Q: A methionine flanked by two phenylalanines marks one strand of this site on small ribosomal subunit protein bS6, from unclassified Candidatus Gracilibacteria.

The target is: MRQYELMMIVDPSLSAEDRTALVSEIETELSNVGAKIVETNHPGERELAYKIRGSLQGYYLLYTLEKESGDFLEAVKTFNIKPSIWRFMFVRTDA

The starting minibinder is: SSSSSKKSLHIIDDNGNEIKAEYDKGKKEISFLIIKGNLSEKEKKEVYKRTKDFAIDYIEFKAQQ

The predicted pose of the binder on its target:
Amino acid sequence: MRQYELMMIVDPSLSAEDRTALVSEIETELSNVGAKIVETNHPGERELAYKIRGSLQGYYLLYTLEKESGDFLEAVKTFNIKPSIWRFMFVRTDA
Amino acid sequence: SSSSSKKSLHIIDDNGNEIKAEYDKGKKEISFLIIKGNLSEKEKKEVYKRTKDFAIDYIEFKAQQ
């Protein structure tokens, strides 16, 4: 069992409704690639150290994940299709 | 040492690149030790630019936990 964290920055101008829908889509994709969400701790809207899409604000999501095997390549593809997902990265935490 | 407190990171970026990086807490700087893949030097610089400040955001947020 491997442990990861997924940090994402999404468009801070999304309505609460649109953000909830996006969050649901993200979580579905994590399940599709066999990742189990063990903790959610979303920092929310924060100042960026750099501009993204002309904005100095972003909405941060943070997931703690467990995954038995395999990779995140399909999730990477899916997240990159969504224009409201600005940035993301996985960090391996079991090392 | 207080001046060279460094933390290792194992990152998979939003293009699927595997990156091993080191964060220097005293300087608030990140260096990329290894970027896995068949990347040109130009491509590596782009990965560095995309990843640097976001990786620092992650570390700083975790330090607040």

How do they meet?

A: All structures and effects on binding here are computed rather than measured. The binder's first strand pairs with target Phe90 and Arg92 through Ile12 and His10. Its helix lays Phe54, Tyr58 and Phe61 across the target's sheet, around Met7 and that flanked methionine, Met89.

Q: The first trial puts arginine in place of Lys20 and lysine in place of Ser31, on the binder's second and third strands. What happens?

A: Predicted binding is improved, making this the current lead. Neither position holds a target contact before or after, so the gain is unexplained.

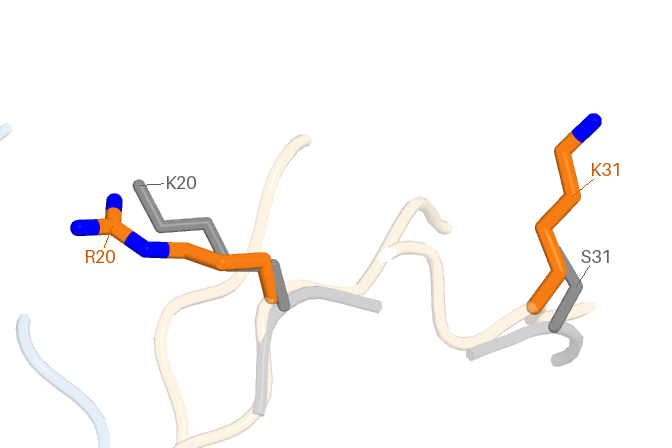
Arginine in place of Lys20 and lysine in place of Ser31, old side chains gray and new orange, with no target residue (otherwise blue) near enough to draw. Throughout, dashed lines are the polar contacts of just the one model drawn; the discussion ignores those that don't recur across predictions.

Q: Building on that, what about valine in place of His10 and methionine in place of Phe54?

A: The pair is computed to be unfavorable. Both positions keep their partners, though binder Asp14, in a loop, loses target Asn80 and Phe88. Neither substitution can be singled out.

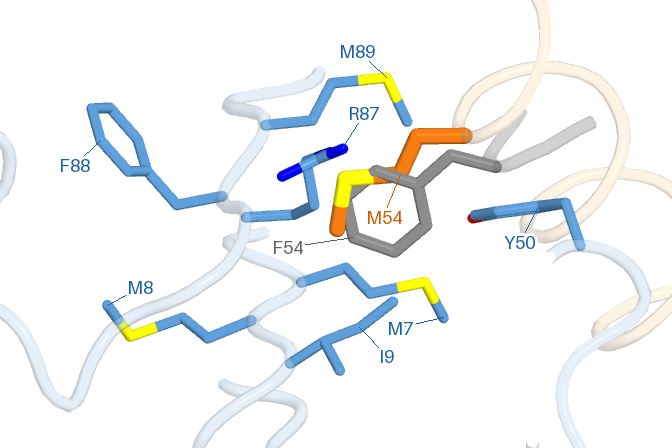
Methionine in place of Phe54, with target Met7, Phe88 and Met89.

Q: Proline in place of His10, with glutamine in place of Arg50 on the helix?

A: Predicted binding is greatly reduced. Both backbone hydrogen bonds survive, but Gln50 lacks arginine's packing against target Arg87. Proline may also strain the strand.

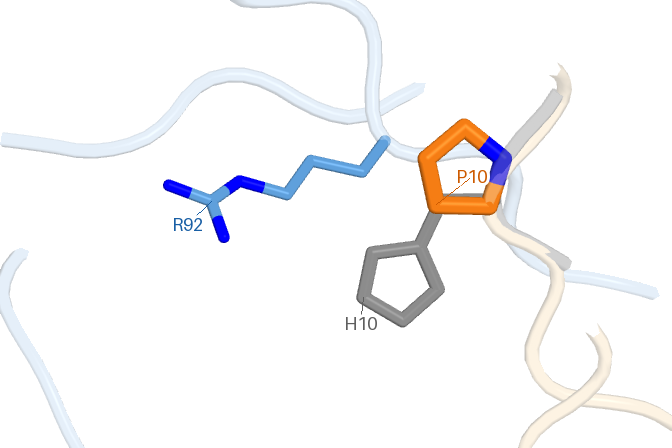
Proline in place of His10, beside target Arg92.

Q: Glutamate in place of both Tyr58 and the terminal Gln65?

A: This is predicted to destabilize the complex severely. Tyr58 hydrogen-bonds to target Glu5 and covers hydrophobic residues, while Gln65 bonds to target Asn41. The variant cannot be placed reliably, so repulsion from Glu5 is only a possibility.

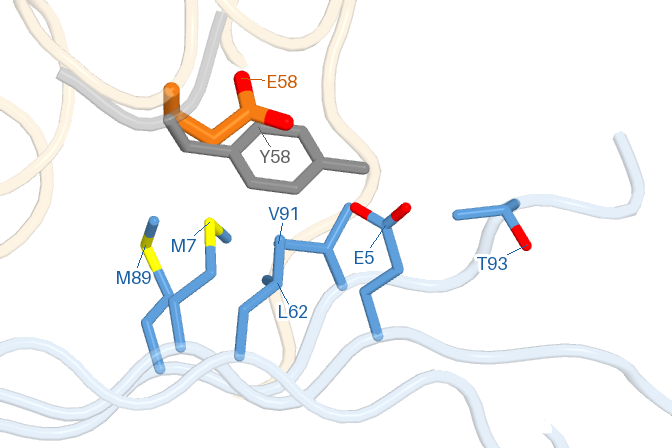
Glutamate in place of Tyr58, with target Glu5, Met7 and Met89.

Q: Tyrosine in place of Asp13, on the first strand, and asparagine in place of Phe54?

A: That design is predicted to bind far worse. Small, polar Asn54 gives up target Met7, Met8, Ile9 and Phe88, probably leaving hydrophobic surface uncovered. Tyr13 finds no lasting partner, and binder Asp14 loses its backbone bonds.

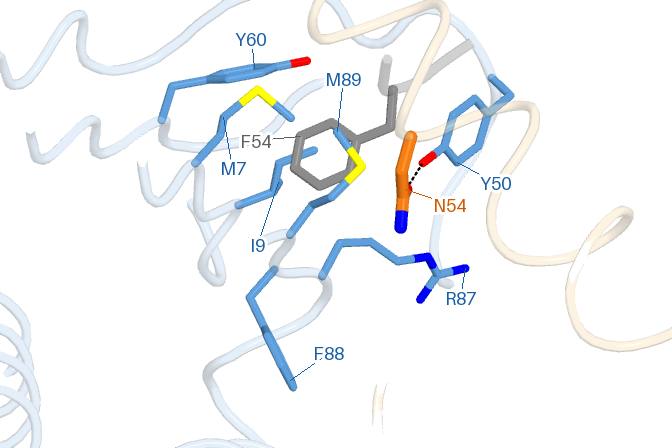
Asparagine in place of Phe54, with target Met7, Ile9 and Met89.

Q: How about tryptophan in place of His10 and glutamate in place of Phe54?

A: They are computed to be strongly unfavorable. Glu54 retains only target Arg87 and Met89, suggesting that charge suits this patch poorly. Trp10 keeps the backbone bond to target Arg92 but loses the packing.

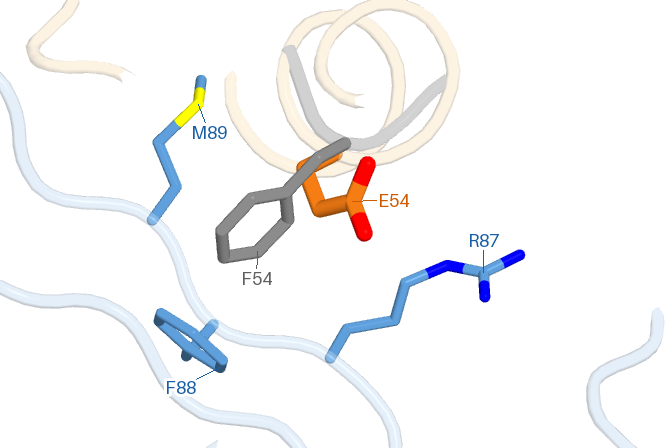
Glutamate in place of Phe54 near target Arg87, Phe88 and Met89, with the old binder laid onto the new pose.

Q: Leucine in place of Phe54 and, further along the helix, phenylalanine in place of Lys62?

A: Predicted binding is reduced. Leucine keeps the old contacts except target Met8. Phe62 reaches target Leu62 but cannot form lysine's salt bridge with target Glu5.

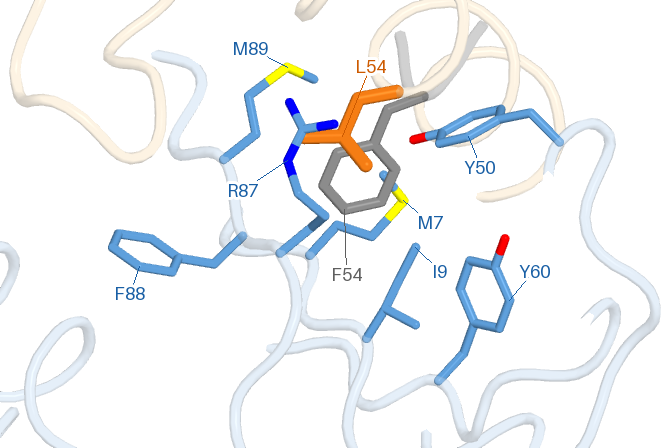
Leucine in place of Phe54, with target Met7, Ile9 and Met89.

Q: Leucine in place of Asp13 and lysine in place of Phe61?

A: These are predicted to destabilize the complex greatly. The phenylalanine ring rests on target Met7, Asn41, Pro43 and Leu62, whereas lysine meets only target Tyr60. Next to Leu13, binder Asp14 again loses its backbone bonds.

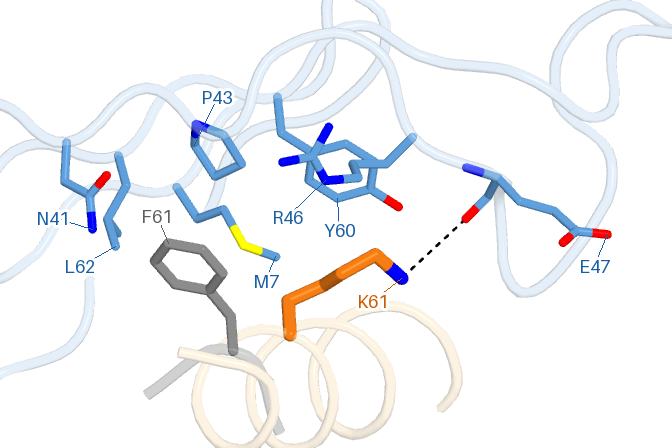
Lysine in place of Phe61, with target Pro43, Tyr60 and Leu62.

Q: Serine in place of Ile34, on the third strand, with leucine in place of Phe54?

A: Predicted binding is essentially unchanged, and the current lead stays. Position 34 makes no regular target contact, and Leu54 covers most of the patch. That suggests Phe62 is the liability in the earlier Leu54 trial.

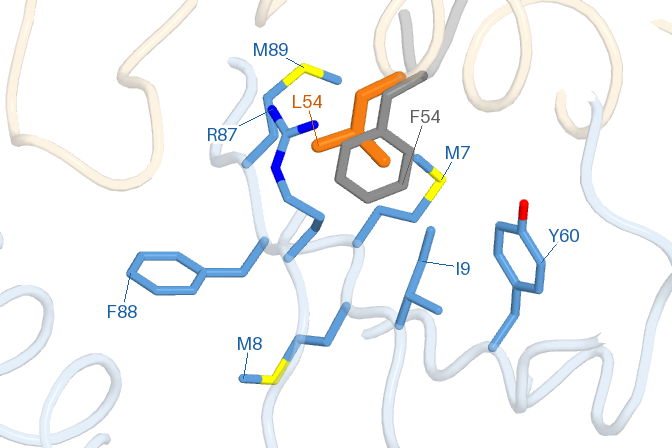
Leucine in place of Phe54, with target Met7, Phe88 and Met89.

Q: Tryptophan in place of Asp13 and serine in place of the helix's Thr51?

A: The variant is predicted to bind much worse. Both original residues only graze the target, but binder Asp14 loses target Asn80 and Phe88. Replacing Asp13 with something bulkier may disturb the adjoining loop.

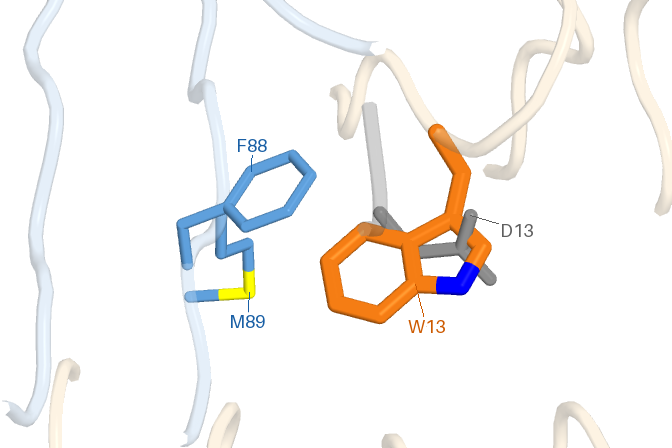
Tryptophan in place of Asp13, near target Phe88 and Met89.

Q: Isoleucine in place of Arg50 and asparagine in place of Lys62?

A: Predicted binding is sharply reduced. Ile50 still meets target Arg87, but the shorter, neutral Asn62 loses the salt bridge to target Glu5, a plausible cost.

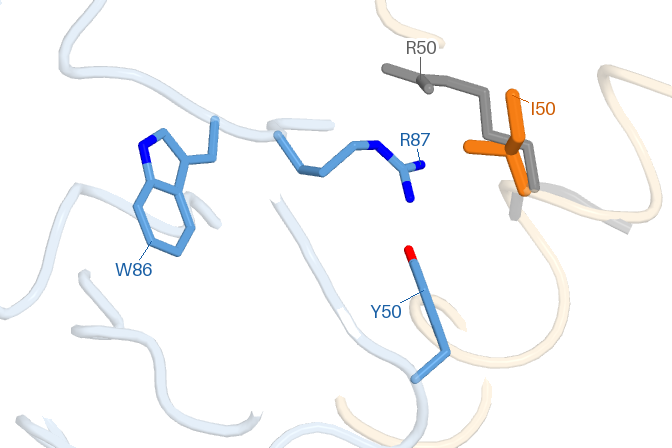
Isoleucine in place of Arg50, with target Tyr50, Trp86 and Arg87.

Q: What of histidine in place of Tyr58 and tyrosine in place of Phe61?

A: Together they are computed to be highly unfavorable. His58 still hydrogen-bonds to target Glu5 but loses target Leu62 and Val91, while Tyr61 adds a bond to target Asn41. Polar bonds apparently do not make up for lost packing.

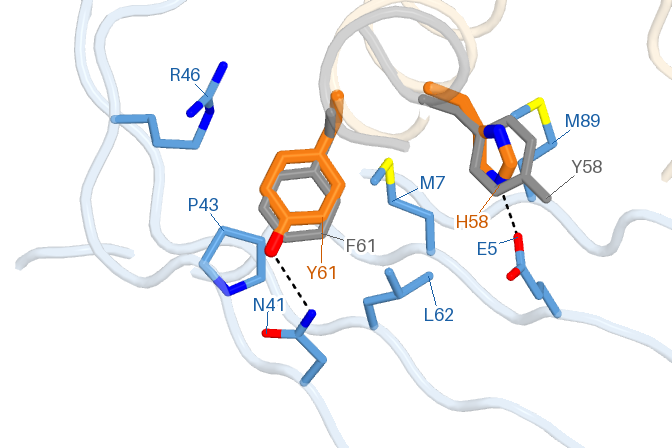
Histidine in place of Tyr58 and tyrosine in place of Phe61, with target Glu5 and Asn41.

Q: Proline in place of Asp14 and glutamate in place of the helix's Lys45?

A: This design is predicted to bind worse. Lacking both an amide hydrogen and a carboxylate, proline loses the hydrogen bonds to target Phe88 and the salt bridge with target Arg87. Position 45 has no consistent partner.

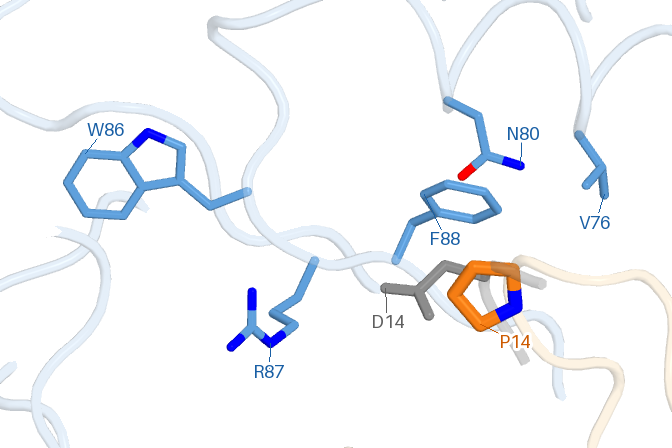
Proline in place of Asp14, with target Asn80, Arg87 and Phe88.

Q: Glutamate in place of Arg50 and methionine in place of Phe54?

A: The combination is predicted to destabilize the complex. Glutamate removes a like charge beside target Arg87, yet forms no salt bridge and loses the packing there. Met54 keeps most of the ring's contacts.

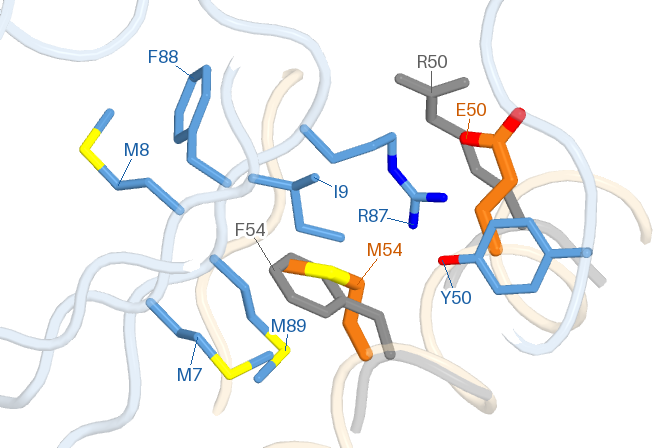
Methionine in place of Phe54 and glutamate in place of Arg50, with target Arg87 and Met89.

Q: Tryptophan in place of Phe54 and leucine in place of Tyr58?

A: Predicted binding is much reduced. Leu58 loses target Glu5 and Leu62. Trp54 holds most of its patch, but binder Asp14 and Arg50 each lose a backbone bond, possibly through crowding.

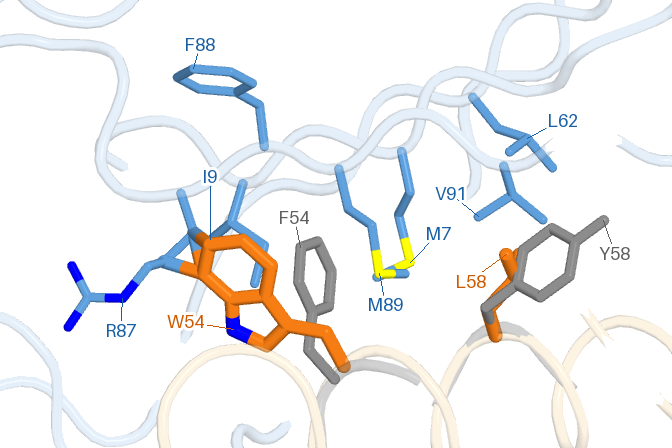
Tryptophan in place of Phe54 and leucine in place of Tyr58, with target Met7 and Met89.

Q: Phenylalanine in place of Tyr58 and tryptophan in place of Phe61?

A: These substitutions are computed to be unfavorable. Phe58 preserves the packing but has no hydroxyl for target Glu5, and Trp61 trades target Met7 for Arg46. Either could matter.

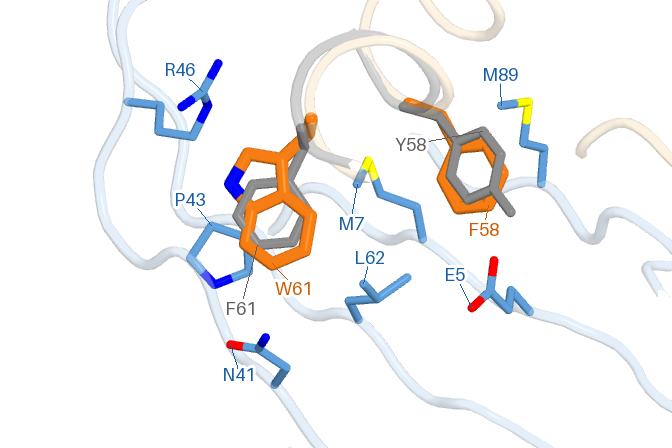
Phenylalanine in place of Tyr58 and tryptophan in place of Phe61, with target Glu5 and Pro43.

Q: Tryptophan in place of Gly16, on the second strand, and asparagine in place of Lys62?

A: The result is predicted to bind far worse, and no dependable binding position emerges. Gly16 skims target Leu73 and Val76, perhaps leaving no room for tryptophan, and asparagine lacks the charge to pair with target Glu5.

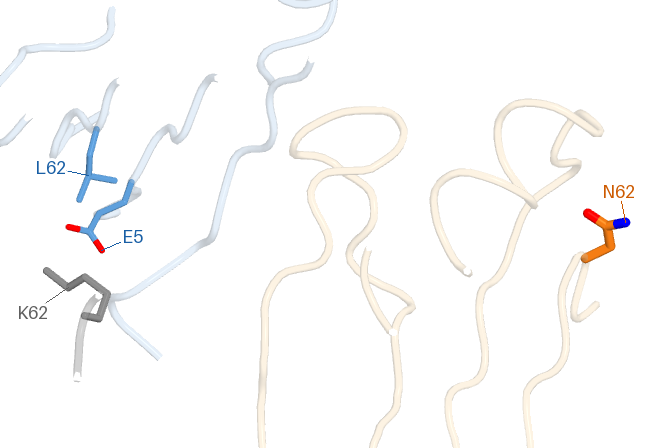
Asparagine in place of Lys62 near target Glu5 and Leu62, with the variant laid onto the earlier design's pose.

Q: Asparagine in place of Ser2, in the opening loop, and methionine in place of Phe54?

A: This pair is predicted to stabilize the complex and becomes the current lead. Flexible, hydrophobic Met54 keeps all the ring's partners, Asn2 has no settled contact, and binder Phe61 shifts from target Leu62 to Tyr60. The contacts do not clearly explain the gain, but the earlier Met54 setbacks may reflect the accompanying substitutions.

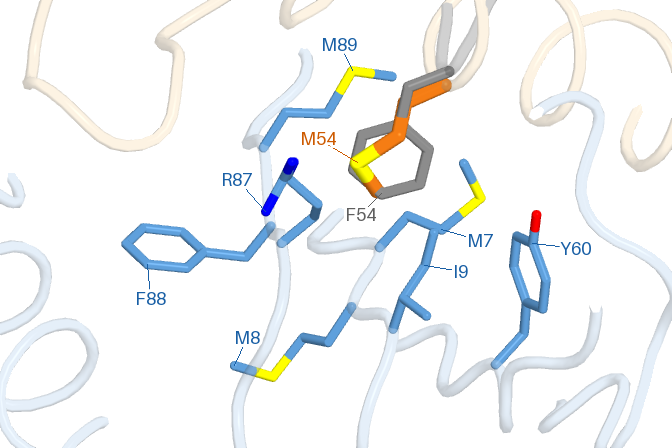
Methionine in place of Phe54, with target Met7, Tyr60 and Met89.

Q: From there, glutamate in place of both Lys49 and Arg50 on the helix?

A: Predicted binding is reduced. Glu50 gains a backbone bond to target Arg87 but loses the packing, and binder Asp14 drops a hydrogen bond to target Phe88. Position 49 has no lasting contact either way.

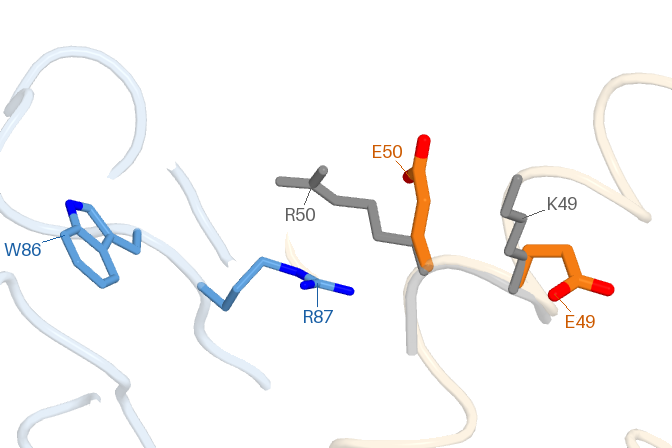
Glutamate in place of Lys49 and Arg50, with target Trp86 and Arg87.

Q: Which design comes out best, and what does this target want?

A: The best carries Asn2, Arg20, Lys31 and Met54. It is predicted to bind far better than the start, with a confidently modelled interface.

Its sequence is: SNSSSKKSLHIIDDNGNEIRAEYDKGKKEIKFLIIKGNLSEKEKKEVYKRTKDMAIDYIEFKAQQ

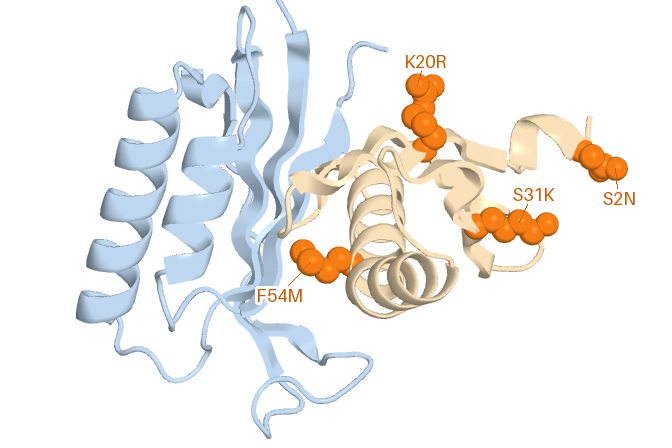
The whole final complex, target pale blue and binder pale orange, with side chains that differ from the start as orange spheres.

The predictions favor a binder strand paired with target Phe90 and Arg92, followed by Asp13 and an Asp14 that hydrogen-bonds to target Asn80 and Phe88. On the helix, they favor a medium-sized hydrophobic residue at 54, over target Met7 and Met89: methionine, phenylalanine or apparently leucine. Tyr58 supplies both broad packing and a hydroxyl for target Glu5, Lys62 adds a salt bridge to the same residue, Phe61 covers target Pro43, and Arg50 lies against target Arg87 despite the like charge.

Because substitutions come in pairs, individual blame is inferred. Still, the predictions favor avoiding polar residues at binder positions 54 and 61, replacements for Tyr58, glutamate at 50, loss of the charge at 62, bulk at 13 or 16, and proline at 10 or 14.